The binder covers a largely nonpolar patch where helices and strands meet, bordered by glutamates and exposed backbone groups. This surface belongs to an L,D-TPase catalytic domain-containing protein from unclassified Candidatus Omnitrophota, and the binder is a 94-residue minibinder that lays a β-sheet across it.

Target sequence: MRRSNNLLSDKLTLGEKLKISTYKLSIVIDKSQNTLILKGNEELLKTYTVSTGSNNSTPVGVFKITDKLIHPTWYKPDGKVIPYGSPENLLGTRWMGLTKEGYGIHGTLKPEKLGQQITDGCIRMRNEEVEELYGIITPGTEVTIVD

Starting binder sequence: MTLPDFEDEDATATVRLLATLFTEVRRNGELVPLALLRVEDPDGEEWLTLYEGPDARAIVLDALDRFRADPDGAVAKLRFDDDGRITRLRIERA

The two are predicted to dock like this:
Amino acid sequence: MRRSNNLLSDKLTLGEKLKISTYKLSIVIDKSQNTLILKGNEELLKTYTVSTGSNNSTPVGVFKITDKLIHPTWYKPDGKVIPYGSPENLLGTRWMGLTKEGYGIHGTLKPEKLGQQITDGCIRMRNEEVEELYGIITPGTEVTIVD
Amino acid sequence: MTLPDFEDEDATATVRLLATLFTEVRRNGELVPLALLRVEDPDGEEWLTLYEGPDARAIVLDALDRFRADPDGAVAKLRFDDDGRITRLRIERA
Repeated sequence: MRRSNNLLSDKLTLGEKLKISTYKLSIVIDKSQNTLILKGNEELLKTYTVSTGSNNSTPVGVFKITDKLIHPTWYKPDGKVIPYGSPENLLGTRWMGLTKEGYGIHGTLKPEKLGQQITDGCIRMRNEEVEELYGIITPGTEVTIVD
Repeated sequence: MTLPDFEDEDATATVRLLATLFTEVRRNGELVPLALLRVEDPDGEEWLTLYEGPDARAIVLDALDRFRADPDGAVAKLRFDDDGRITRLRIERA
């Protein structure tokens, strides 16, 4: 059977339930609500509480996921290199970079602070939740950041 | 129209579970269970598979249980095209 609902990308299949030619994941980050929304084929799949940049500093725009790191080393803007496991490494357990250089989605050592605009511009999440996203999201996933 | 179901003669293989996400989506006032499983097939290719409805949670839990025993222990039905490439994959419940 060769129907339009069987037109898959080389790497994607929907187990028993295929509805369209591809299943596309995307992310929306709403700075005003400090919320990250995971979408699949434009349907809201799950929401996560995040923290975003202080003074509304996280950039608005359309970006894509670039690099992904497990147990990331933190390369600070001042040139310091902070290894994973150091109490000074604030990235938590995962890093997913954006096409806006220097920005990313990562974990946290202080989950009690989530839900506020308190970062230097990156998006912070609970470690277990960024680990979940990290496993599902691939490089090239669209990330839209809105006020 | 739905895709044809898998047949008994379709290949069965073990595949590597890479990641899962379970959620519930709201549709027409009801919560519908939904599961995403990322797996690696025997050729080393990654798949994102989607399951909806009452069995979605059981599929994830079974896959995780099998992963604890063997990282390549998740069981799937596979379908191939004329060139021998895998074109469909469905995780099986034990």

Every structure described here, and every gain, loss or lack of effect, is estimated by computation rather than measured.

At the start, the binder's first strand places A19 on target G135, L21 on E132 and I136, T23 and V25 on L45, and R27 beside E43. From the next two strands, binder L36, R38, L48 and L50 together cover target Y23, L25, L45 and I136.

The first design combines T23E and T49N. Binder T23 rests against target L45 and hydrogen-bonds to its backbone, while T49, on the third strand, has no lasting contact. The result is a large predicted loss, and the binder can no longer be placed reliably. A longer, charged side chain probably fits poorly against L45, though the effects of the two changes cannot be separated.

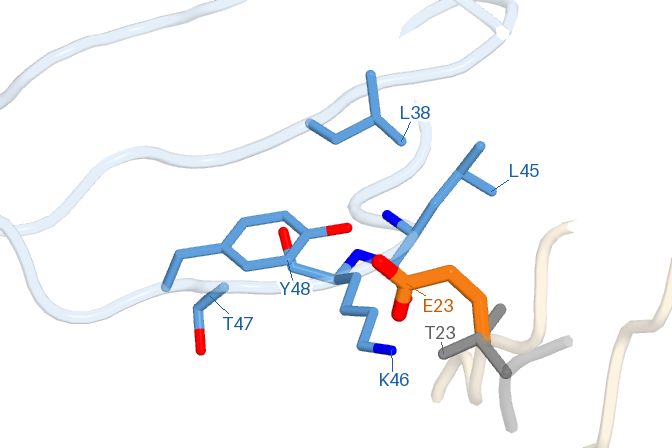
T23E is overlaid on the earlier pose near target L45, K46 and Y48, with the old side chain gray, the new one orange and target residues blue. Each close-up shows one of several predicted models, with close polar atoms joined by dashes; a bond that most other predictions lack is treated as absent in the text.

R38I replaces a second-strand arginine that lies against target I136 and hydrogen-bonds to the backbone of G135 and I136. This design scores below the start. Isoleucine still meets I136 but cannot make those bonds, and in the shifted pose binder L36 and L48 both leave I136. The arginine may help hold the sheet in position.

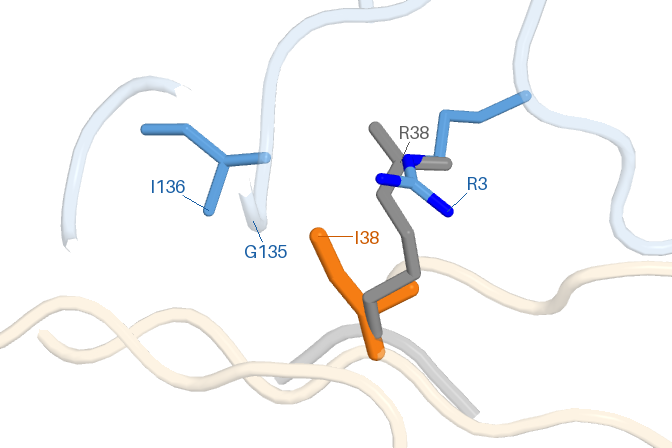
R38I is shown with target R3, G135 and I136, with the old binder laid onto the new pose.

Y51D changes a third-strand tyrosine with no consistent partner on the target. It is predicted to weaken binding. D51 forms a main-chain hydrogen bond with target K19, while binder L48 and L50 move onto target I20, giving up I136 and Y23 respectively. The new contacts apparently do not make up for the rearrangement.

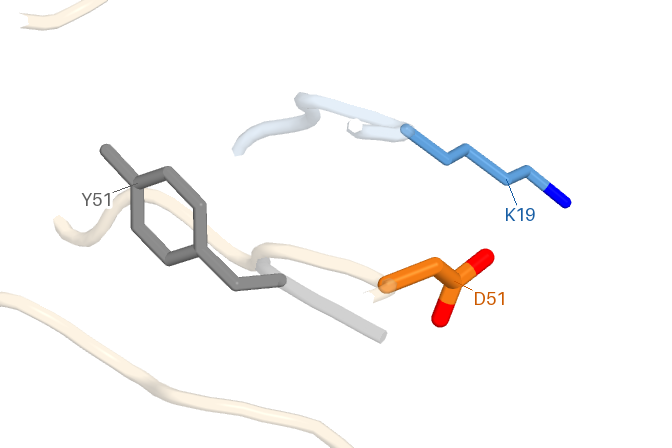
Y51D appears beside target K19, with the old binder laid onto the new pose.

The next design pairs M1Y, at the binder's free N-terminus, with L36F, where the second-strand leucine touches target L45 and I136. Together they bring a predicted loss. Y1 stays unengaged, and F36 keeps L45 but exchanges I136 for Y23. Binder V25 also parts from target E43, and L48 from I136. The ring may be too bulky here, although it is not tested alone.

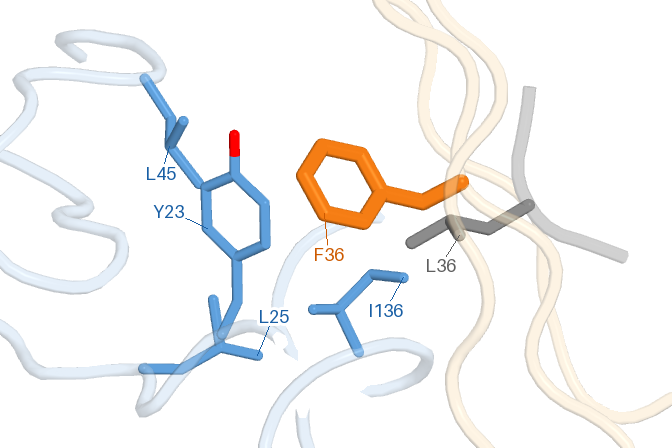
L36F is shown among target Y23, L25, L45 and I136.

G53D puts an acid in place of a binder loop glycine that makes no regular target contact. It scores level with the start, which remains the best design so far. D53 finds no partner either, and a shift that brings binder W47 against target K19 yields no net benefit.

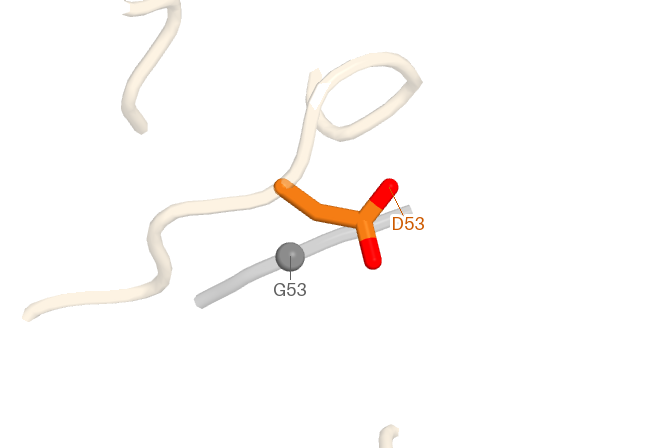
G53D is shown with no target residue near enough to draw.

M1R returns to the binder's terminal methionine, which lies outside the interface. Predicted binding is essentially unchanged, and the change is not kept. The pose moves, but the arginine does not settle on the target, which probably explains the indifference.

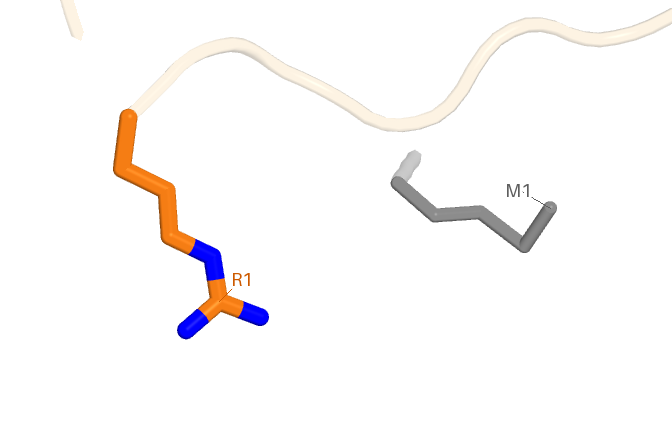
M1R is shown with the old binder laid onto the new pose and no target residue in range.

R38Y and L48D come together, replacing the arginine that bonds to the target backbone and a third-strand leucine seated on target Y23, L25 and I136. This design scores far below the start. Y38 touches I136 without the hydrogen bonds, D48 turns to bond with target T22 and the Y23 backbone, and binder L21 and L36 lose I136. Both the missing arginine and a charge introduced at a nonpolar patch are plausible causes.

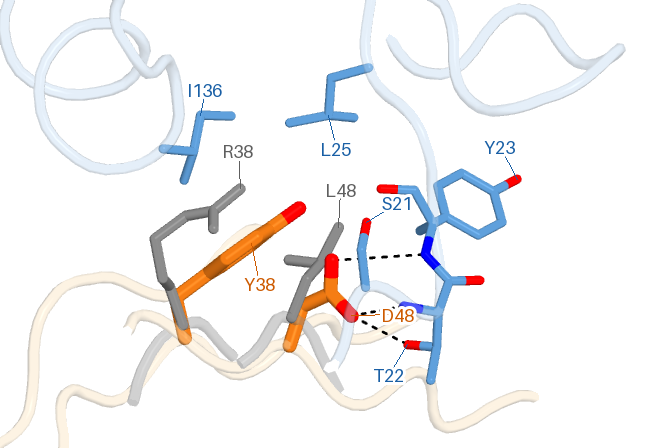
L48D and R38Y are shown with target S21, T22, Y23, L25 and I136, with the old binder laid onto the new pose.

T23S removes a methyl group from the threonine on target L45, and the accompanying L89Q changes a fifth-strand residue with no stable target contact. The pair is predicted to diminish binding. S23 retains the bond to the L45 backbone but leans on target K46 instead of L45, while binder V25 loses target E43. The methyl may help seat the strand, or glutamine may disturb the binder's own packing.

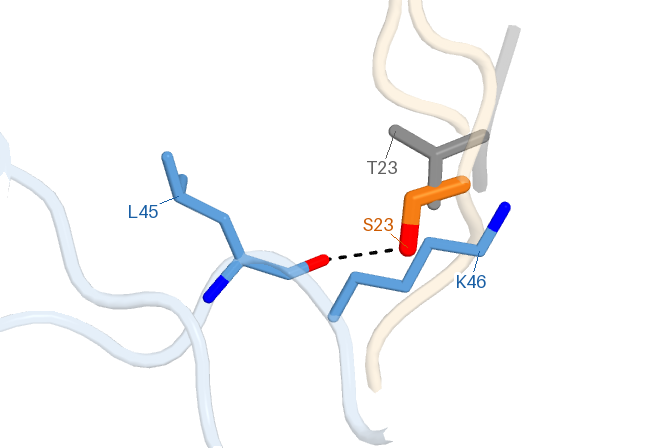
T23S is shown next to target L45 and K46.

F22Y adds a hydroxyl to a first-strand ring that only grazes target K46 and E132. It brings a predicted gain and becomes the best design so far. Y22 hydrogen-bonds to K46 through its backbone, and the pose adjusts so that binder A13 and P42 meet target L14 and binder W47 meets K19. The benefit seems to come from this broader seating, since the contacts show no direct role for the hydroxyl.

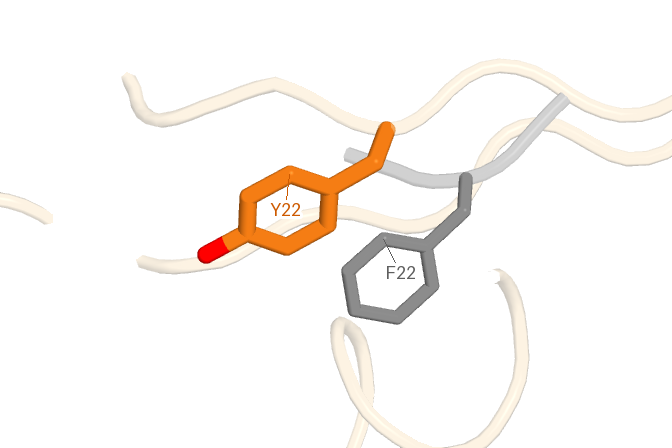
F22Y is shown with no target residue close enough to appear.

On that background, L48I and L50A reshape the third strand. Binder L48 touches target Y23, L25 and I136 and makes backbone bonds to T22 and Y23, while L50 lies on Y23 and pairs with the backbone of S21. The combination is predicted to strengthen binding, and both changes are carried forward with F22Y. I48 keeps all of its partners except I136, and A50 still touches Y23. Binder L36 gains target L25 and binder F80 gains L18, although R38 loses its bond to I136 and sits near the like charge of target K68. A β-branched residue and a smaller neighbor may let the sheet settle more closely, but neither can be credited alone.

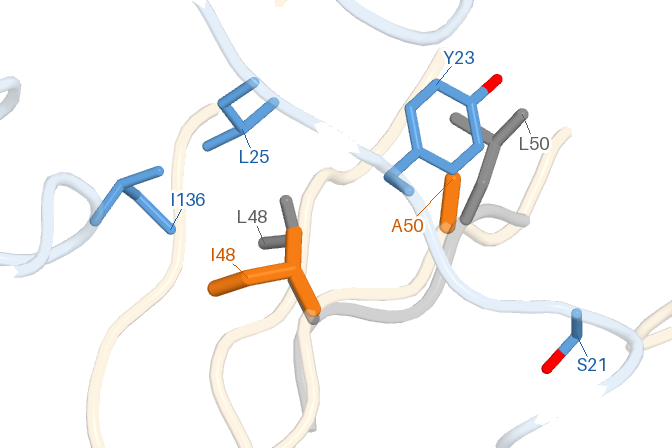
L48I and L50A are shown against target S21, Y23, L25 and I136.

L21H and L34N replace a binder leucine lying on target E132 and I136 and another that only brushes Y23. The predicted loss against the best design so far is large. H21 leaves I136, touches K46 and E132, and hydrogen-bonds to target Y48, while N34 stays peripheral. Binder Y22 and T23 lose their bonds to target K46 and L45. A polar ring at position 21 may unseat the first strand, though N34 could contribute.

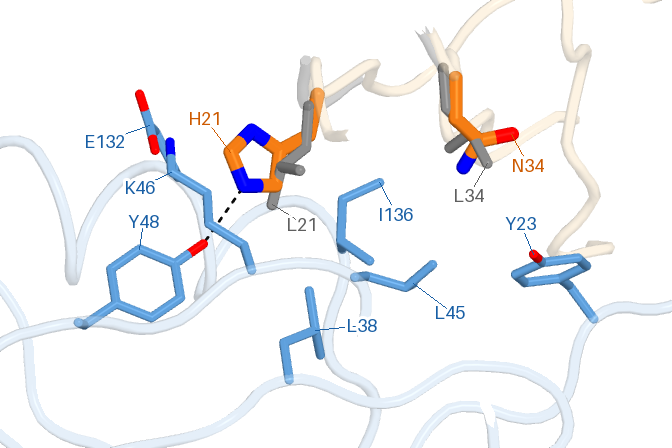
L21H and L34N are shown with target residues including Y23, K46, Y48, E132 and I136.

R27K changes the arginine that forms a salt bridge with target E43, and E46K reverses a binder charge in marginal contact with target T138. The design scores about even with the best so far, and neither change is retained. Neither lysine holds a contact. In the shifted pose, binder E45 forms a salt bridge with target K11 and W47 gains K11 and I20, while A13 and V15 leave target L14. These exchanges may roughly cancel.

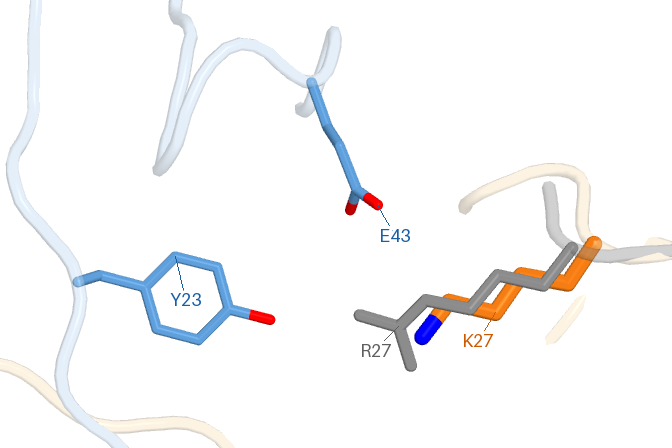
R27K is shown near target Y23 and E43.

L78Q makes a fourth-strand residue polar where it has only slight contact with target L18. The predicted effect is neutral, so leucine stays. Q78 has no steady partner. Binder W47 gains target K11, I20 and T22, perhaps offsetting the loss of binder D10's bond to K17 and of A13 and V15 from L14.

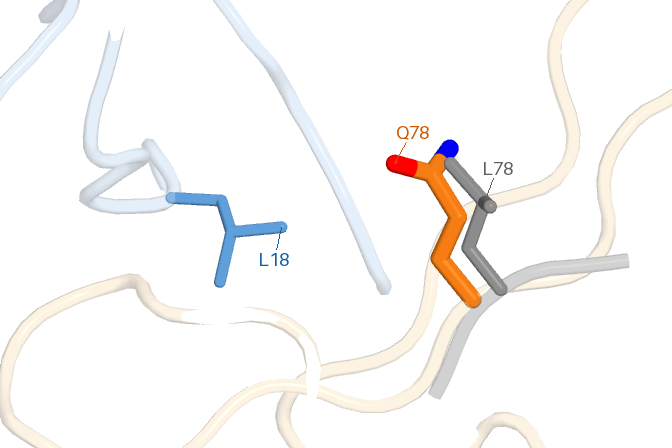
L78Q is shown beside target L18.

R27P and T49S change the binder's partner for target E43 and a threonine that now hydrogen-bonds to the side chain and backbone of target S21. They are predicted to weaken binding sharply, and no dependable pose emerges. Proline lacks an amide hydrogen and often distorts strands, making it a likely cause given that lysine is tolerated there. Serine's share remains unknown.

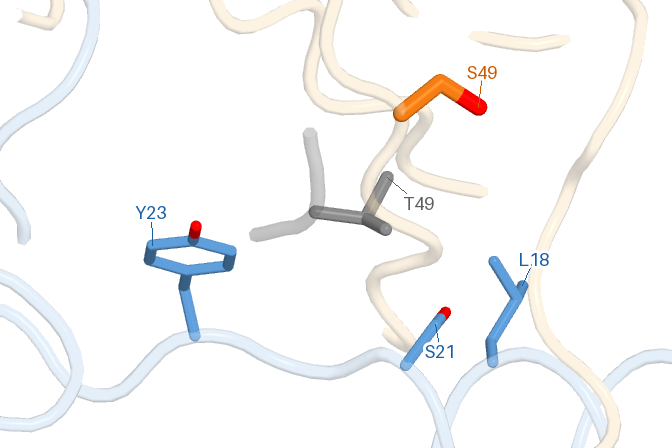
T49S is overlaid on the earlier pose near target L18, S21 and Y23.

I48V shortens the side chain resting on target Y23 and L25, and D82H changes a binder loop residue that skims target S4. There is no clear predicted gain or loss, and the best design so far stands. V48 keeps L25 and the backbone pairing with Y23, while H82 only grazes target N6 and S9. A smaller aliphatic residue seems sufficient at position 48.

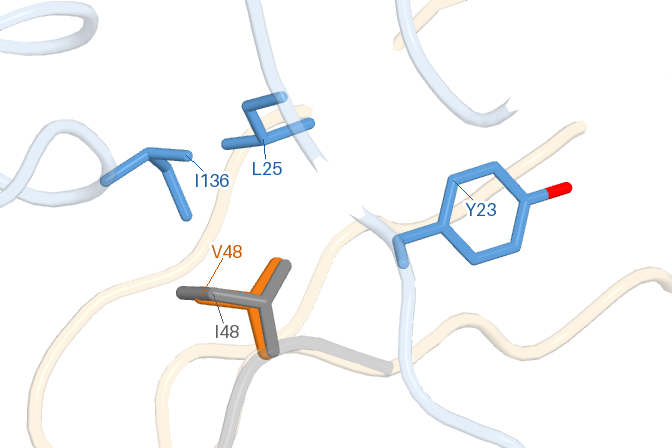
I48V is shown with target Y23, L25 and I136.

The best design overall carries F22Y, L48I and L50A. It scores far above the start, and its interface is predicted with confidence.

Final binder sequence: MTLPDFEDEDATATVRLLATLYTEVRRNGELVPLALLRVEDPDGEEWITAYEGPDARAIVLDALDRFRADPDGAVAKLRFDDDGRITRLRIERA

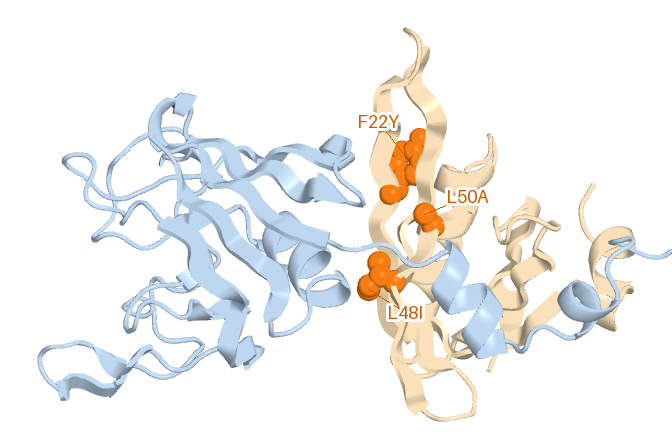
The whole final complex shows the target in pale blue and the binder in pale orange, with the F22Y, L48I and L50A side chains as orange spheres.

The predictions favor a sheet that combines compact nonpolar side chains with hydrogen bonds to the target's backbone. On the binder, that means leucine at 21 and 36 over target I136, threonine at 23 and valine at 25 against L45, and arginine at 38 reaching the G135 backbone. Tyrosine is preferred to phenylalanine at 22, apparently through its effect on the pose. Along target S21 to L25, the favored set is isoleucine or valine at 48, threonine at 49 and alanine at 50, while binder W47 and F80 extend the interface onto the helix around target L18.

Binder positions 1, 53, 78 and 82 appear more forgiving, and the salt bridge from 27 looks replaceable. The predictions argue against isoleucine at 38 and aspartate at 51. On the less certain evidence of paired changes, they also disfavor acids at 23 or 48, histidine at 21, aromatic rings at 36 or 38, and proline at 27.